The target was a type II toxin-antitoxin system HicA family toxin.

Target sequence: MRLTPVSRSDLIERLRVLGWQGPFPGRKHQHMAKGNIQLTIPNPHGGREIGVNLLQIILKEAGISRDEWLSRR

Starting nanobody sequence: EVQLVESGGGLVQPGRSLTLSCAASGFTVSDTGMGWYRQAPGKQRELVAAIVIQYTYHADSVKGRFTISRDNAKNSIYLQMNSLRPEDTALYYCAASRTSTIDDMDYWGQGTQVTVSS

Folding the sequences together gives this model.
Amino acid sequence: MRLTPVSRSDLIERLRVLGWQGPFPGRKHQHMAKGNIQLTIPNPHGGREIGVNLLQIILKEAGISRDEWLSRR
Amino acid sequence: EVQLVESGGGLVQPGRSLTLSCAASGFTVSDTGMGWYRQAPGKQRELVAAIVIQYTYHADSVKGRFTISRDNAKNSIYLQMNSLRPEDTALYYCAASRTSTIDDMDYWGQGTQVTVSS
């Protein structure tokens, strides 16, 4: 299955299910953490979703495989 | 008014380096997604590198050779292009989104030509 865009809130929710803590406050962007890794959570304005290209980068930074991400639907 | 002005292109020999610059005005580069695209004659425009928040992207064809960077004080992004090859010959465009994304670019520069030839 291919990645699809997700809302900011869906990104946060799915990361929590995968064991990430947060979101924690930040100056312009909140972040989430697991172990020593921190992810800055994008804040797309106007209700825009987080698109597939940015999502792929976030998942790579998080060490989350595409199969892991999609299995959590 | 939003403007993106590219510079740094030119004619270089294979194996040499170039640094492209994109100066932005009308918005703050640290608040947006920005990237470099390229288009060779007869080909589709392709994303080369992008930067948003802490995240960077480099296309597989340029990984290890090209590096995107951002200088918030100068409101600019850069593309360091090392080990240039003839197939890197293209018109290089700076692009920006109004939001923190790289999937949907709203603003485009006019482009700067890079030609890699013996």

All structures and binding effects described here were predicted, and none was measured.

## Mutant 1: Ser100

With asparagine in place of Ser100 in the nanobody's CDR3 (numbered sequentially along the chain), the mutant underperformed the starting design, the initial reference, in silico. Serine had hydrogen-bonded to the backbone of target Asn43. Asparagine may have suited that bond less well, but no reliable model of the complex emerged, and the reference stood.

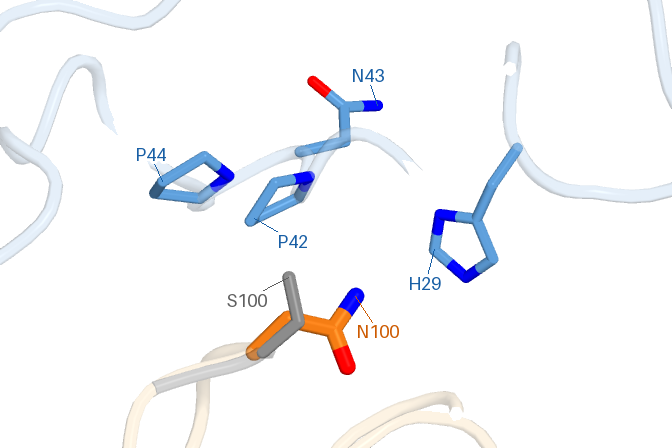
Asparagine (orange) in place of Ser100 (gray), with target His29, Pro42, Asn43 and Pro44 in blue. Each close-up shows one of several predicted models, with close polar atoms joined by dashes; some don't hold up in repeat predictions, and the text doesn't count them.

## Mutant 2: Ser97 and Thr99

Glutamate in place of Ser97 and arginine in place of Thr99, both in CDR3, gave a poorer predicted binder than the reference. Ser97 had grazed target Arg48, while Thr99 had hydrogen-bonded to it and rested against both it and target His45. The new arginine might have repelled Arg48, although the mutant's position was uncertain and neither substitution was tested alone.

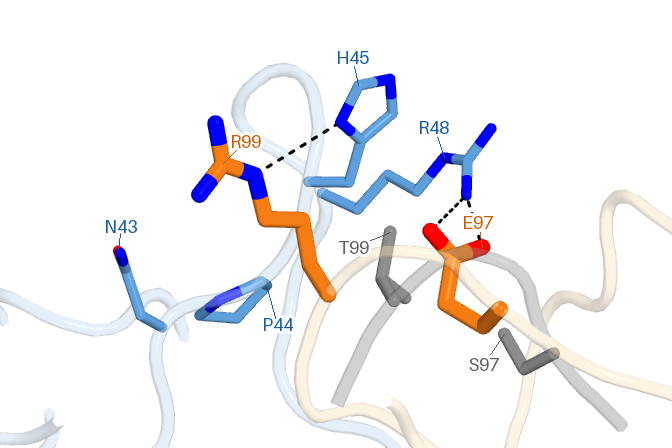
Glutamate in place of Ser97 and arginine in place of Thr99, near target His45 and Arg48.

## Mutant 3: Ile53

Threonine in place of Ile53, in CDR2, underperformed the reference by a wide margin in silico. Isoleucine had lain against target His29, Thr40 and Pro42. The mutant could not be placed with confidence, but a smaller, more polar side chain probably covered this patch less well.

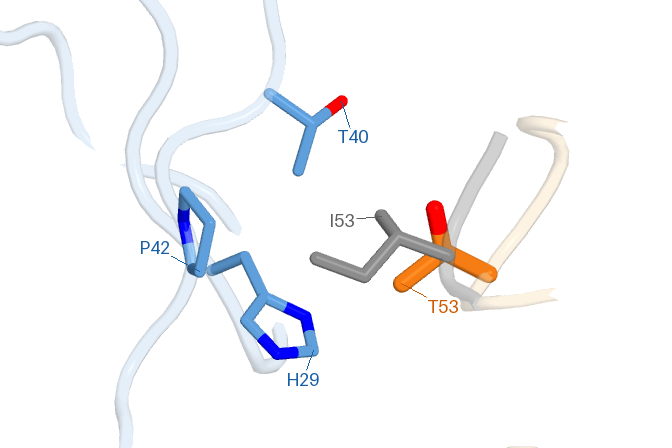
Threonine in place of Ile53, overlaid on the reference pose with target His29, Thr40 and Pro42.

## Mutant 4: Tyr55

Alanine in place of Tyr55, also in CDR2, made a far poorer predicted binder. Tyrosine had hydrogen-bonded to the backbone of target Thr40 and packed against both that strand residue and the target's helical Ile57, Ile58 and Glu61. Although the new contacts were unresolved, a methyl group seemed unlikely to span strand and helix as the ring had.

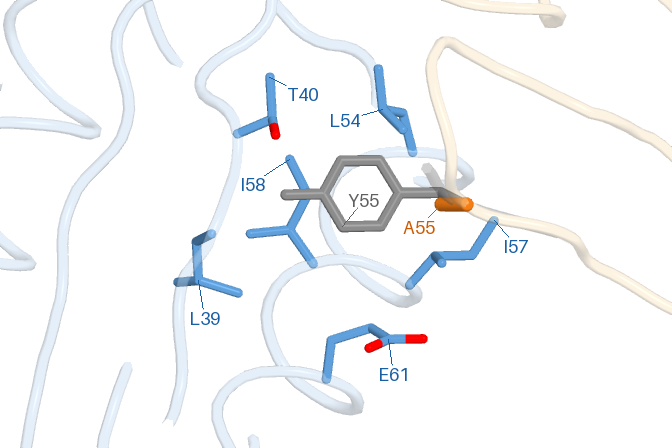
Alanine in place of Tyr55, overlaid on the reference pose with target Thr40, Ile57, Ile58 and Glu61.

## Mutant 5: Tyr55

The mutant with tryptophan in place of Tyr55 greatly underperformed the reference in silico. It yielded no dependable binding geometry. Aromatic character alone was apparently insufficient: the larger ring system, lacking tyrosine's hydroxyl, may have fitted badly between target Thr40 and the helix.

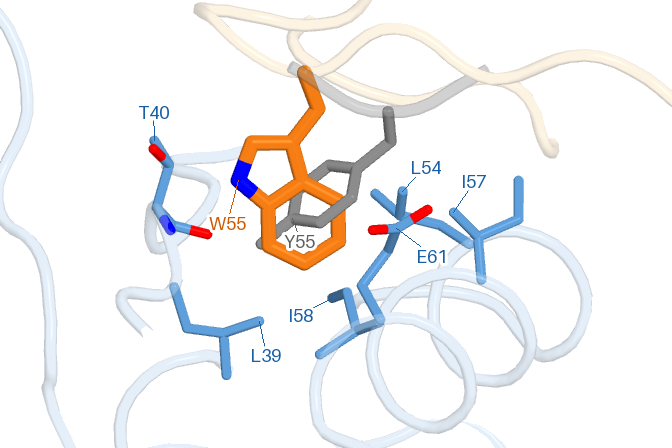
Tryptophan in place of Tyr55, with target Thr40, Leu54, Ile57, Ile58 and Glu61.

## Mutant 6: Asp31

In CDR1, threonine in place of Asp31 produced a poorer predicted binder. Aspartate had formed a salt bridge with target Lys28, which a neutral side chain cannot do. Loss of that charge pair was a plausible cause, though no trustworthy structure of the mutant complex confirmed it.

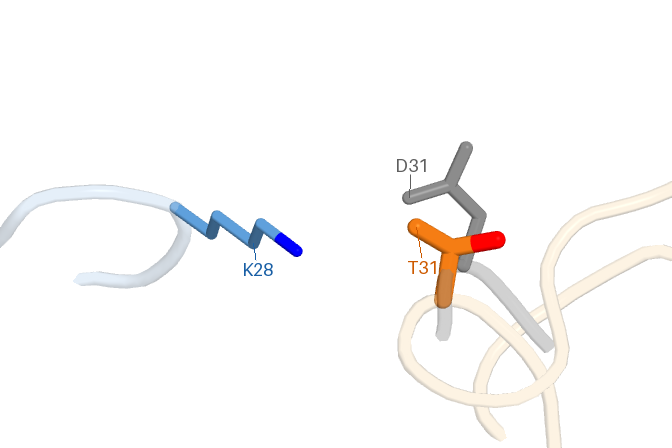
Threonine in place of Asp31, beside target Lys28.

## Mutant 7: Asp103

Serine in place of Asp103, in CDR3, underperformed heavily in silico. Aspartate had sat against target Gly51 and Asn53, hydrogen-bonding to the Asn53 side chain and the backbones of Asn53 and Leu54. Those residues lay near the start of a helix, where exposed amide groups commonly favor a carboxylate. Short, neutral serine probably could not reproduce this arrangement, though its contacts remained unknown.

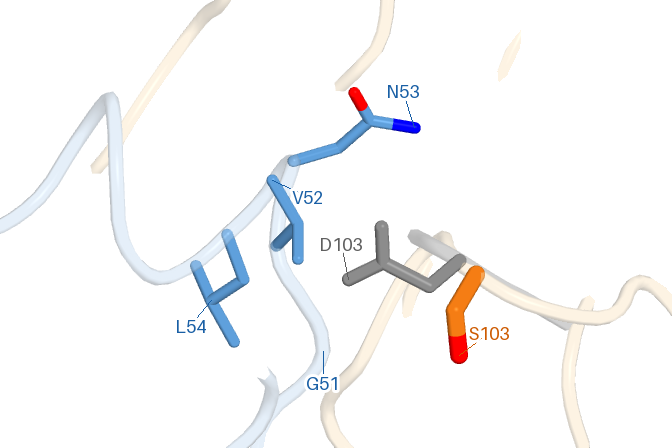
Serine in place of Asp103, overlaid on the reference pose with target Gly51 through Leu54.

## Mutant 8: Tyr55 and Asp103

Combining valine in place of Tyr55 with serine in place of Asp103 gave a far poorer predicted binder than the reference. Both the ring against target Ile57 and Ile58 and the carboxylate at target Asn53 were gone, and no convincing complex was obtained. Because the serine alone had already been very costly, valine's share could not be judged.

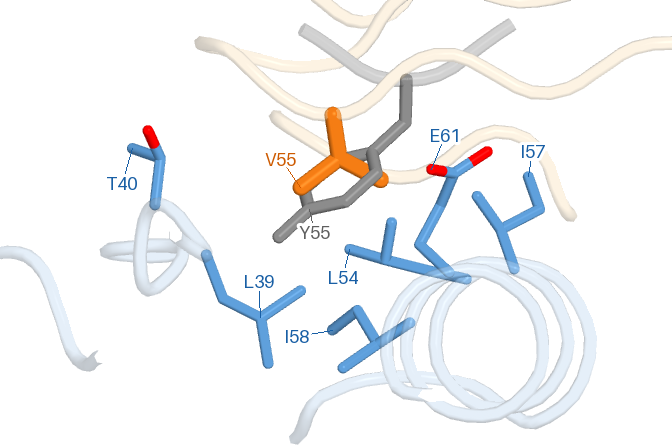
Valine in place of Tyr55, with target Thr40, Ile57, Ile58 and Glu61.

## Mutant 9: Asp103

With phenylalanine in place of Asp103, the nanobody underperformed the reference in silico, though less severely than with serine. The ring could not supply side-chain hydrogen bonds to target Asn53 and Leu54. Nonpolar contact might have compensated in part, but the model was too uncertain to tell.

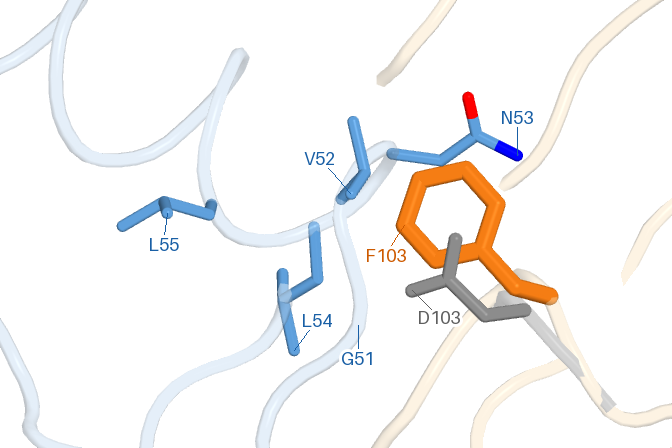
Phenylalanine in place of Asp103, overlaid on the reference pose with target Gly51 through Leu55.

## Mutant 10: Asp103

Glutamine in place of Asp103 resulted in a far poorer predicted binder. Its orientation on the target was undetermined. Glutamine can form hydrogen bonds, but it is longer than aspartate and uncharged. Together, the three replacements suggested that the start of the target helix favored aspartate's charge, its geometry or both.

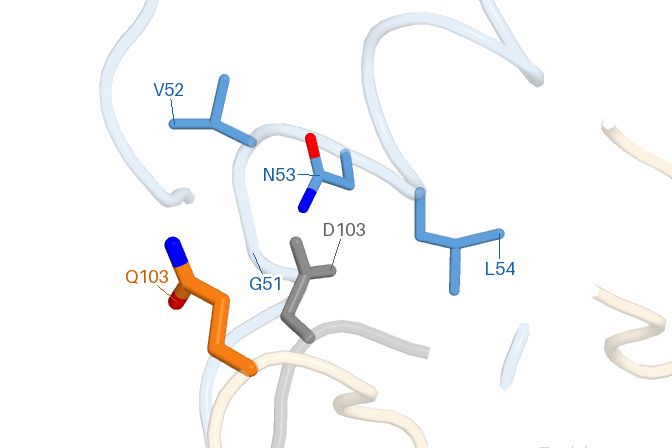
Glutamine in place of Asp103, overlaid on the reference pose with target Gly51 through Leu54.

## Mutant 11: Asp31

Glutamate in place of Asp31 roughly matched the reference in silico and was not retained. The salt bridge with target Lys28 survived, while binder Thr99 lost its packing against target Arg48. Set beside the threonine result, this suggested that negative charge mattered more than exact length at position 31.

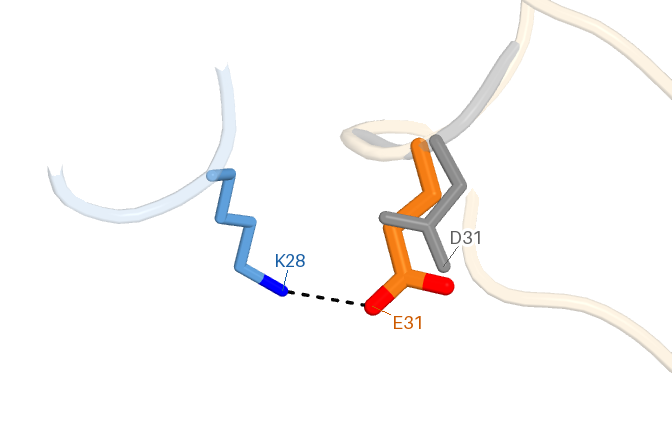
Glutamate in place of Asp31, beside target Lys28.

## Mutant 12: Ser30

With glutamine in place of Ser30, in CDR1, predicted binding was essentially unchanged. Both side chains only brushed target Lys28, so the extra length apparently added nothing useful. The starting design remained the reference.

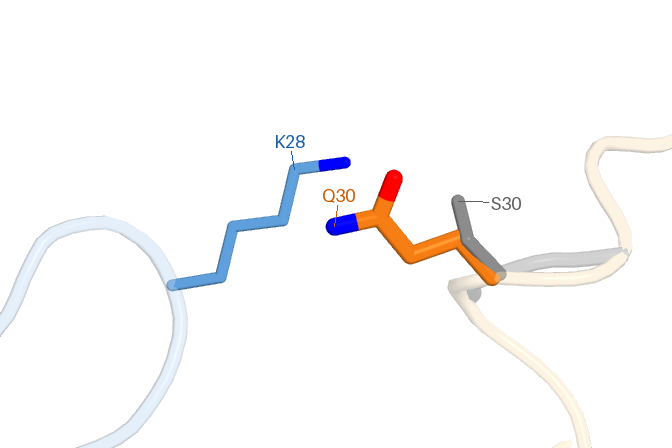
Glutamine in place of Ser30, near target Lys28.

## Mutant 13: Tyr57 and Ser100

A mutant carrying arginine in place of Tyr57, in CDR2, and leucine in place of Ser100 underperformed in silico. Binder Tyr57 had leaned on target Ile57, and Ser100 had bonded to the backbone of target Asn43. Either a charge beside a hydrophobic residue or the missing serine hydroxyl could have been responsible; the paired substitutions and an unreliable model left the question open.

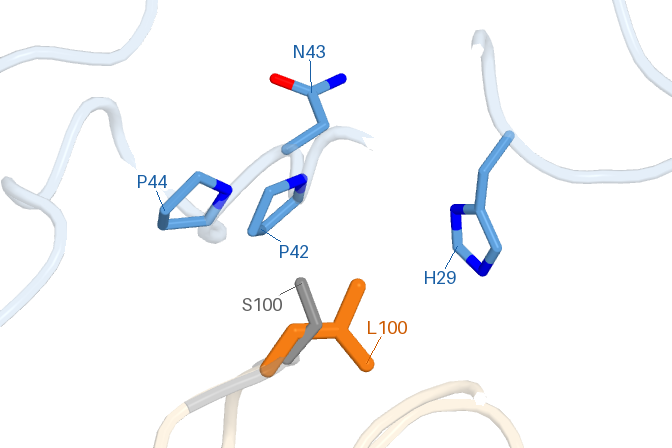
Leucine in place of Ser100, with target His29, Pro42, Asn43 and Pro44.

## Mutant 14: Thr99

Glycine in place of Thr99 gave a better predicted binder, which became the reference. Threonine's packing against target His45 and Arg48 disappeared, as did its hydrogen bond to Arg48, and glycine only skimmed target Asn43 and His45. Its neighbors gained contacts, however. Binder Arg98 settled against His45, while Ser100 acquired a hydrogen bond to target His29 and a backbone-to-backbone bond with Asn43. Glycine's conformational freedom may have let the loop seat more closely.

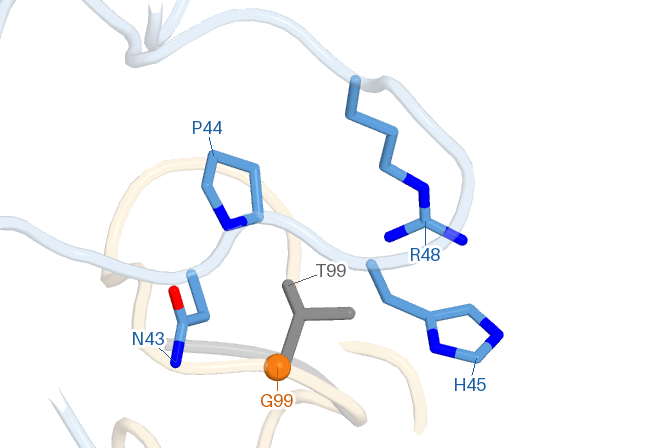
Glycine in place of Thr99, with target Asn43, Pro44, His45 and Arg48.

## Mutant 15: Ser30 and Tyr57

Tyrosine in place of Ser30, together with leucine in place of Tyr57, outperformed the Gly99 reference in silico, and both were carried forward. Tyr30 lightly touched target Thr40, whereas serine had made no consistent contact. Leu57 kept the packing against target Ile57 and added target Asn53. Elsewhere, binder Asp31 came against target His29, and Ser100 lost its backbone-to-backbone bond with Asn43. Leucine may have fitted the helix surface better, but neither substitution could be credited separately.

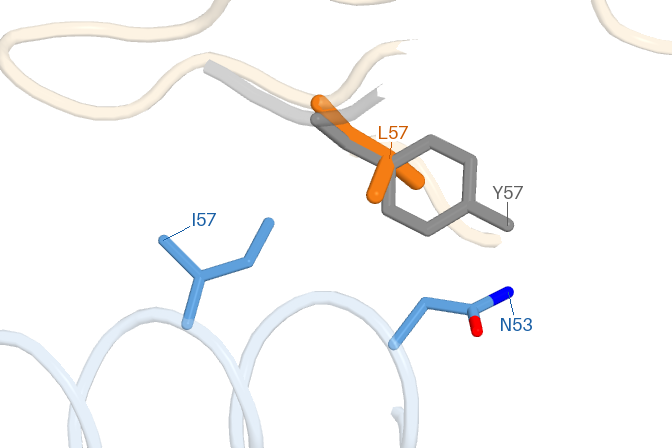
Leucine in place of binder Tyr57, with target Asn53 and Ile57.

## Mutant 16: Thr56

Methionine in place of Thr56, in CDR2, made a far poorer predicted binder than the new reference and was discarded. Threonine had been in only marginal contact with target Ile57, and the mutant had no well-defined placement, so the contacts did not explain the loss. One possibility was a disturbance of the loop that presented Tyr55 and Leu57.

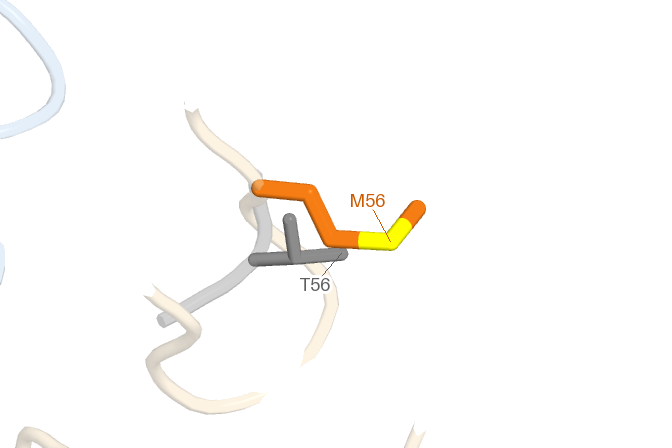
Methionine in place of Thr56, with no target residue near enough to be drawn.

## Mutant 17: Leu57 and Ser100

With tyrosine in place of Leu57 and leucine in place of Ser100, the mutant greatly underperformed the reference in silico, and neither was kept. Tyr57 still met target Ile57 but no longer Asn53. Leu100 lay against target His29, Pro42 and Asn43, without serine's hydrogen bonds to His29 and the Asn43 backbone. Binder Arg98 also lost its packing against target His45, and framework Lys63 approached the like-charged target Lys60. The missing hydrogen bonds plausibly contributed, although the two substitutions' effects were not separated.

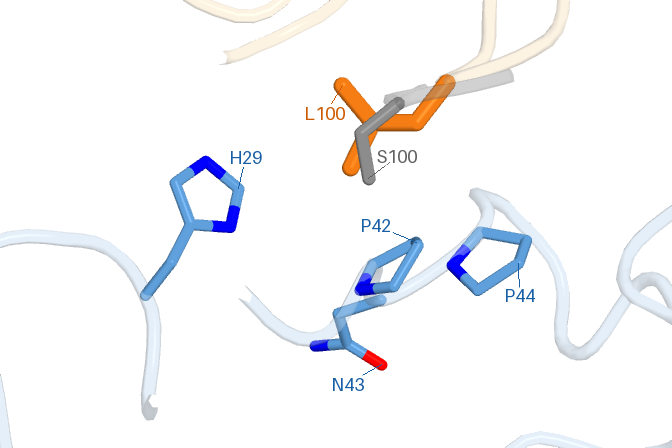
Leucine in place of Ser100, with target His29, Pro42, Asn43 and Pro44.

## Mutant 18: Ser100

Aspartate in place of Ser100 outperformed the reference in silico and was retained. Like serine, it hydrogen-bonded to target His29 and the Asn43 backbone and touched Pro42. Its other packing shifted from His29 to Asn43, and the backbone-to-backbone bond with Asn43 returned. Meanwhile, binder Asp31 lost its contact with His29, and Asp103 lost a hydrogen bond to the backbone of target Gly51. A carboxylate may have suited the nearby hydrogen-bond donors especially well. The result with similarly sized asparagine was consistent with a role for charge, although it came from a different reference.

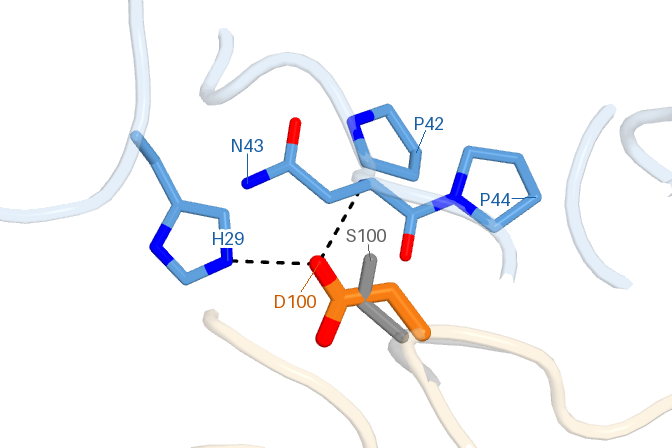
Aspartate in place of Ser100, with target His29, Pro42, Asn43 and Pro44.

## The resulting design

Mutant 18 was the best design overall, carrying Tyr30, Leu57, Gly99 and Asp100. It was a far better predicted binder than the start, and its interface was modelled with moderate confidence.

Final sequence: EVQLVESGGGLVQPGRSLTLSCAASGFTVYDTGMGWYRQAPGKQRELVAAIVIQYTLHADSVKGRFTISRDNAKNSIYLQMNSLRPEDTALYYCAASRGDTIDDMDYWGQGTQVTVSS

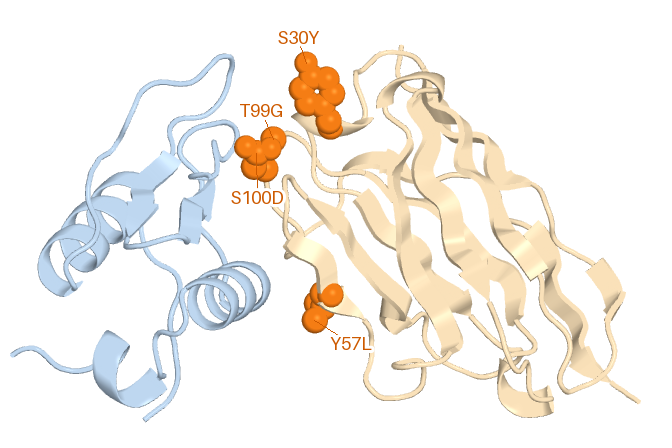
The final complex, with the target in pale blue, the binder in pale orange and side chains that differ from the start as orange spheres.

In CDR2, the predictions favored well-fitted, largely hydrophobic side chains: Ile53 against target Thr40 and Pro42, and Tyr55 between the Thr40 backbone and the helix bearing target Leu54, Ile57 and Ile58. Binder Leu57 met the same helix, though its benefit was seen only alongside Tyr30. Binder Gln54 hydrogen-bonded to the target strand and Glu61, and Val52 and Ile102 covered target Leu54, but these three were never varied.

In CDR3, the predictions favored glycine at 99 and short acidic side chains facing target backbone, with Asp100 at Asn43 and Asp103 at Asn53 and Leu54. Binder Arg98 and Asp106, both untested, engaged target His45 and Arg48, respectively. In CDR1, either acidic residue served at position 31, near target Lys28.

The substitutions to avoid, on this computed evidence, were threonine at 31 or 53, alanine or tryptophan at 55, methionine at 56, asparagine at 100 and the neutral replacements of Asp103. Leucine at 100 was also suspect, although it was tried only in combination.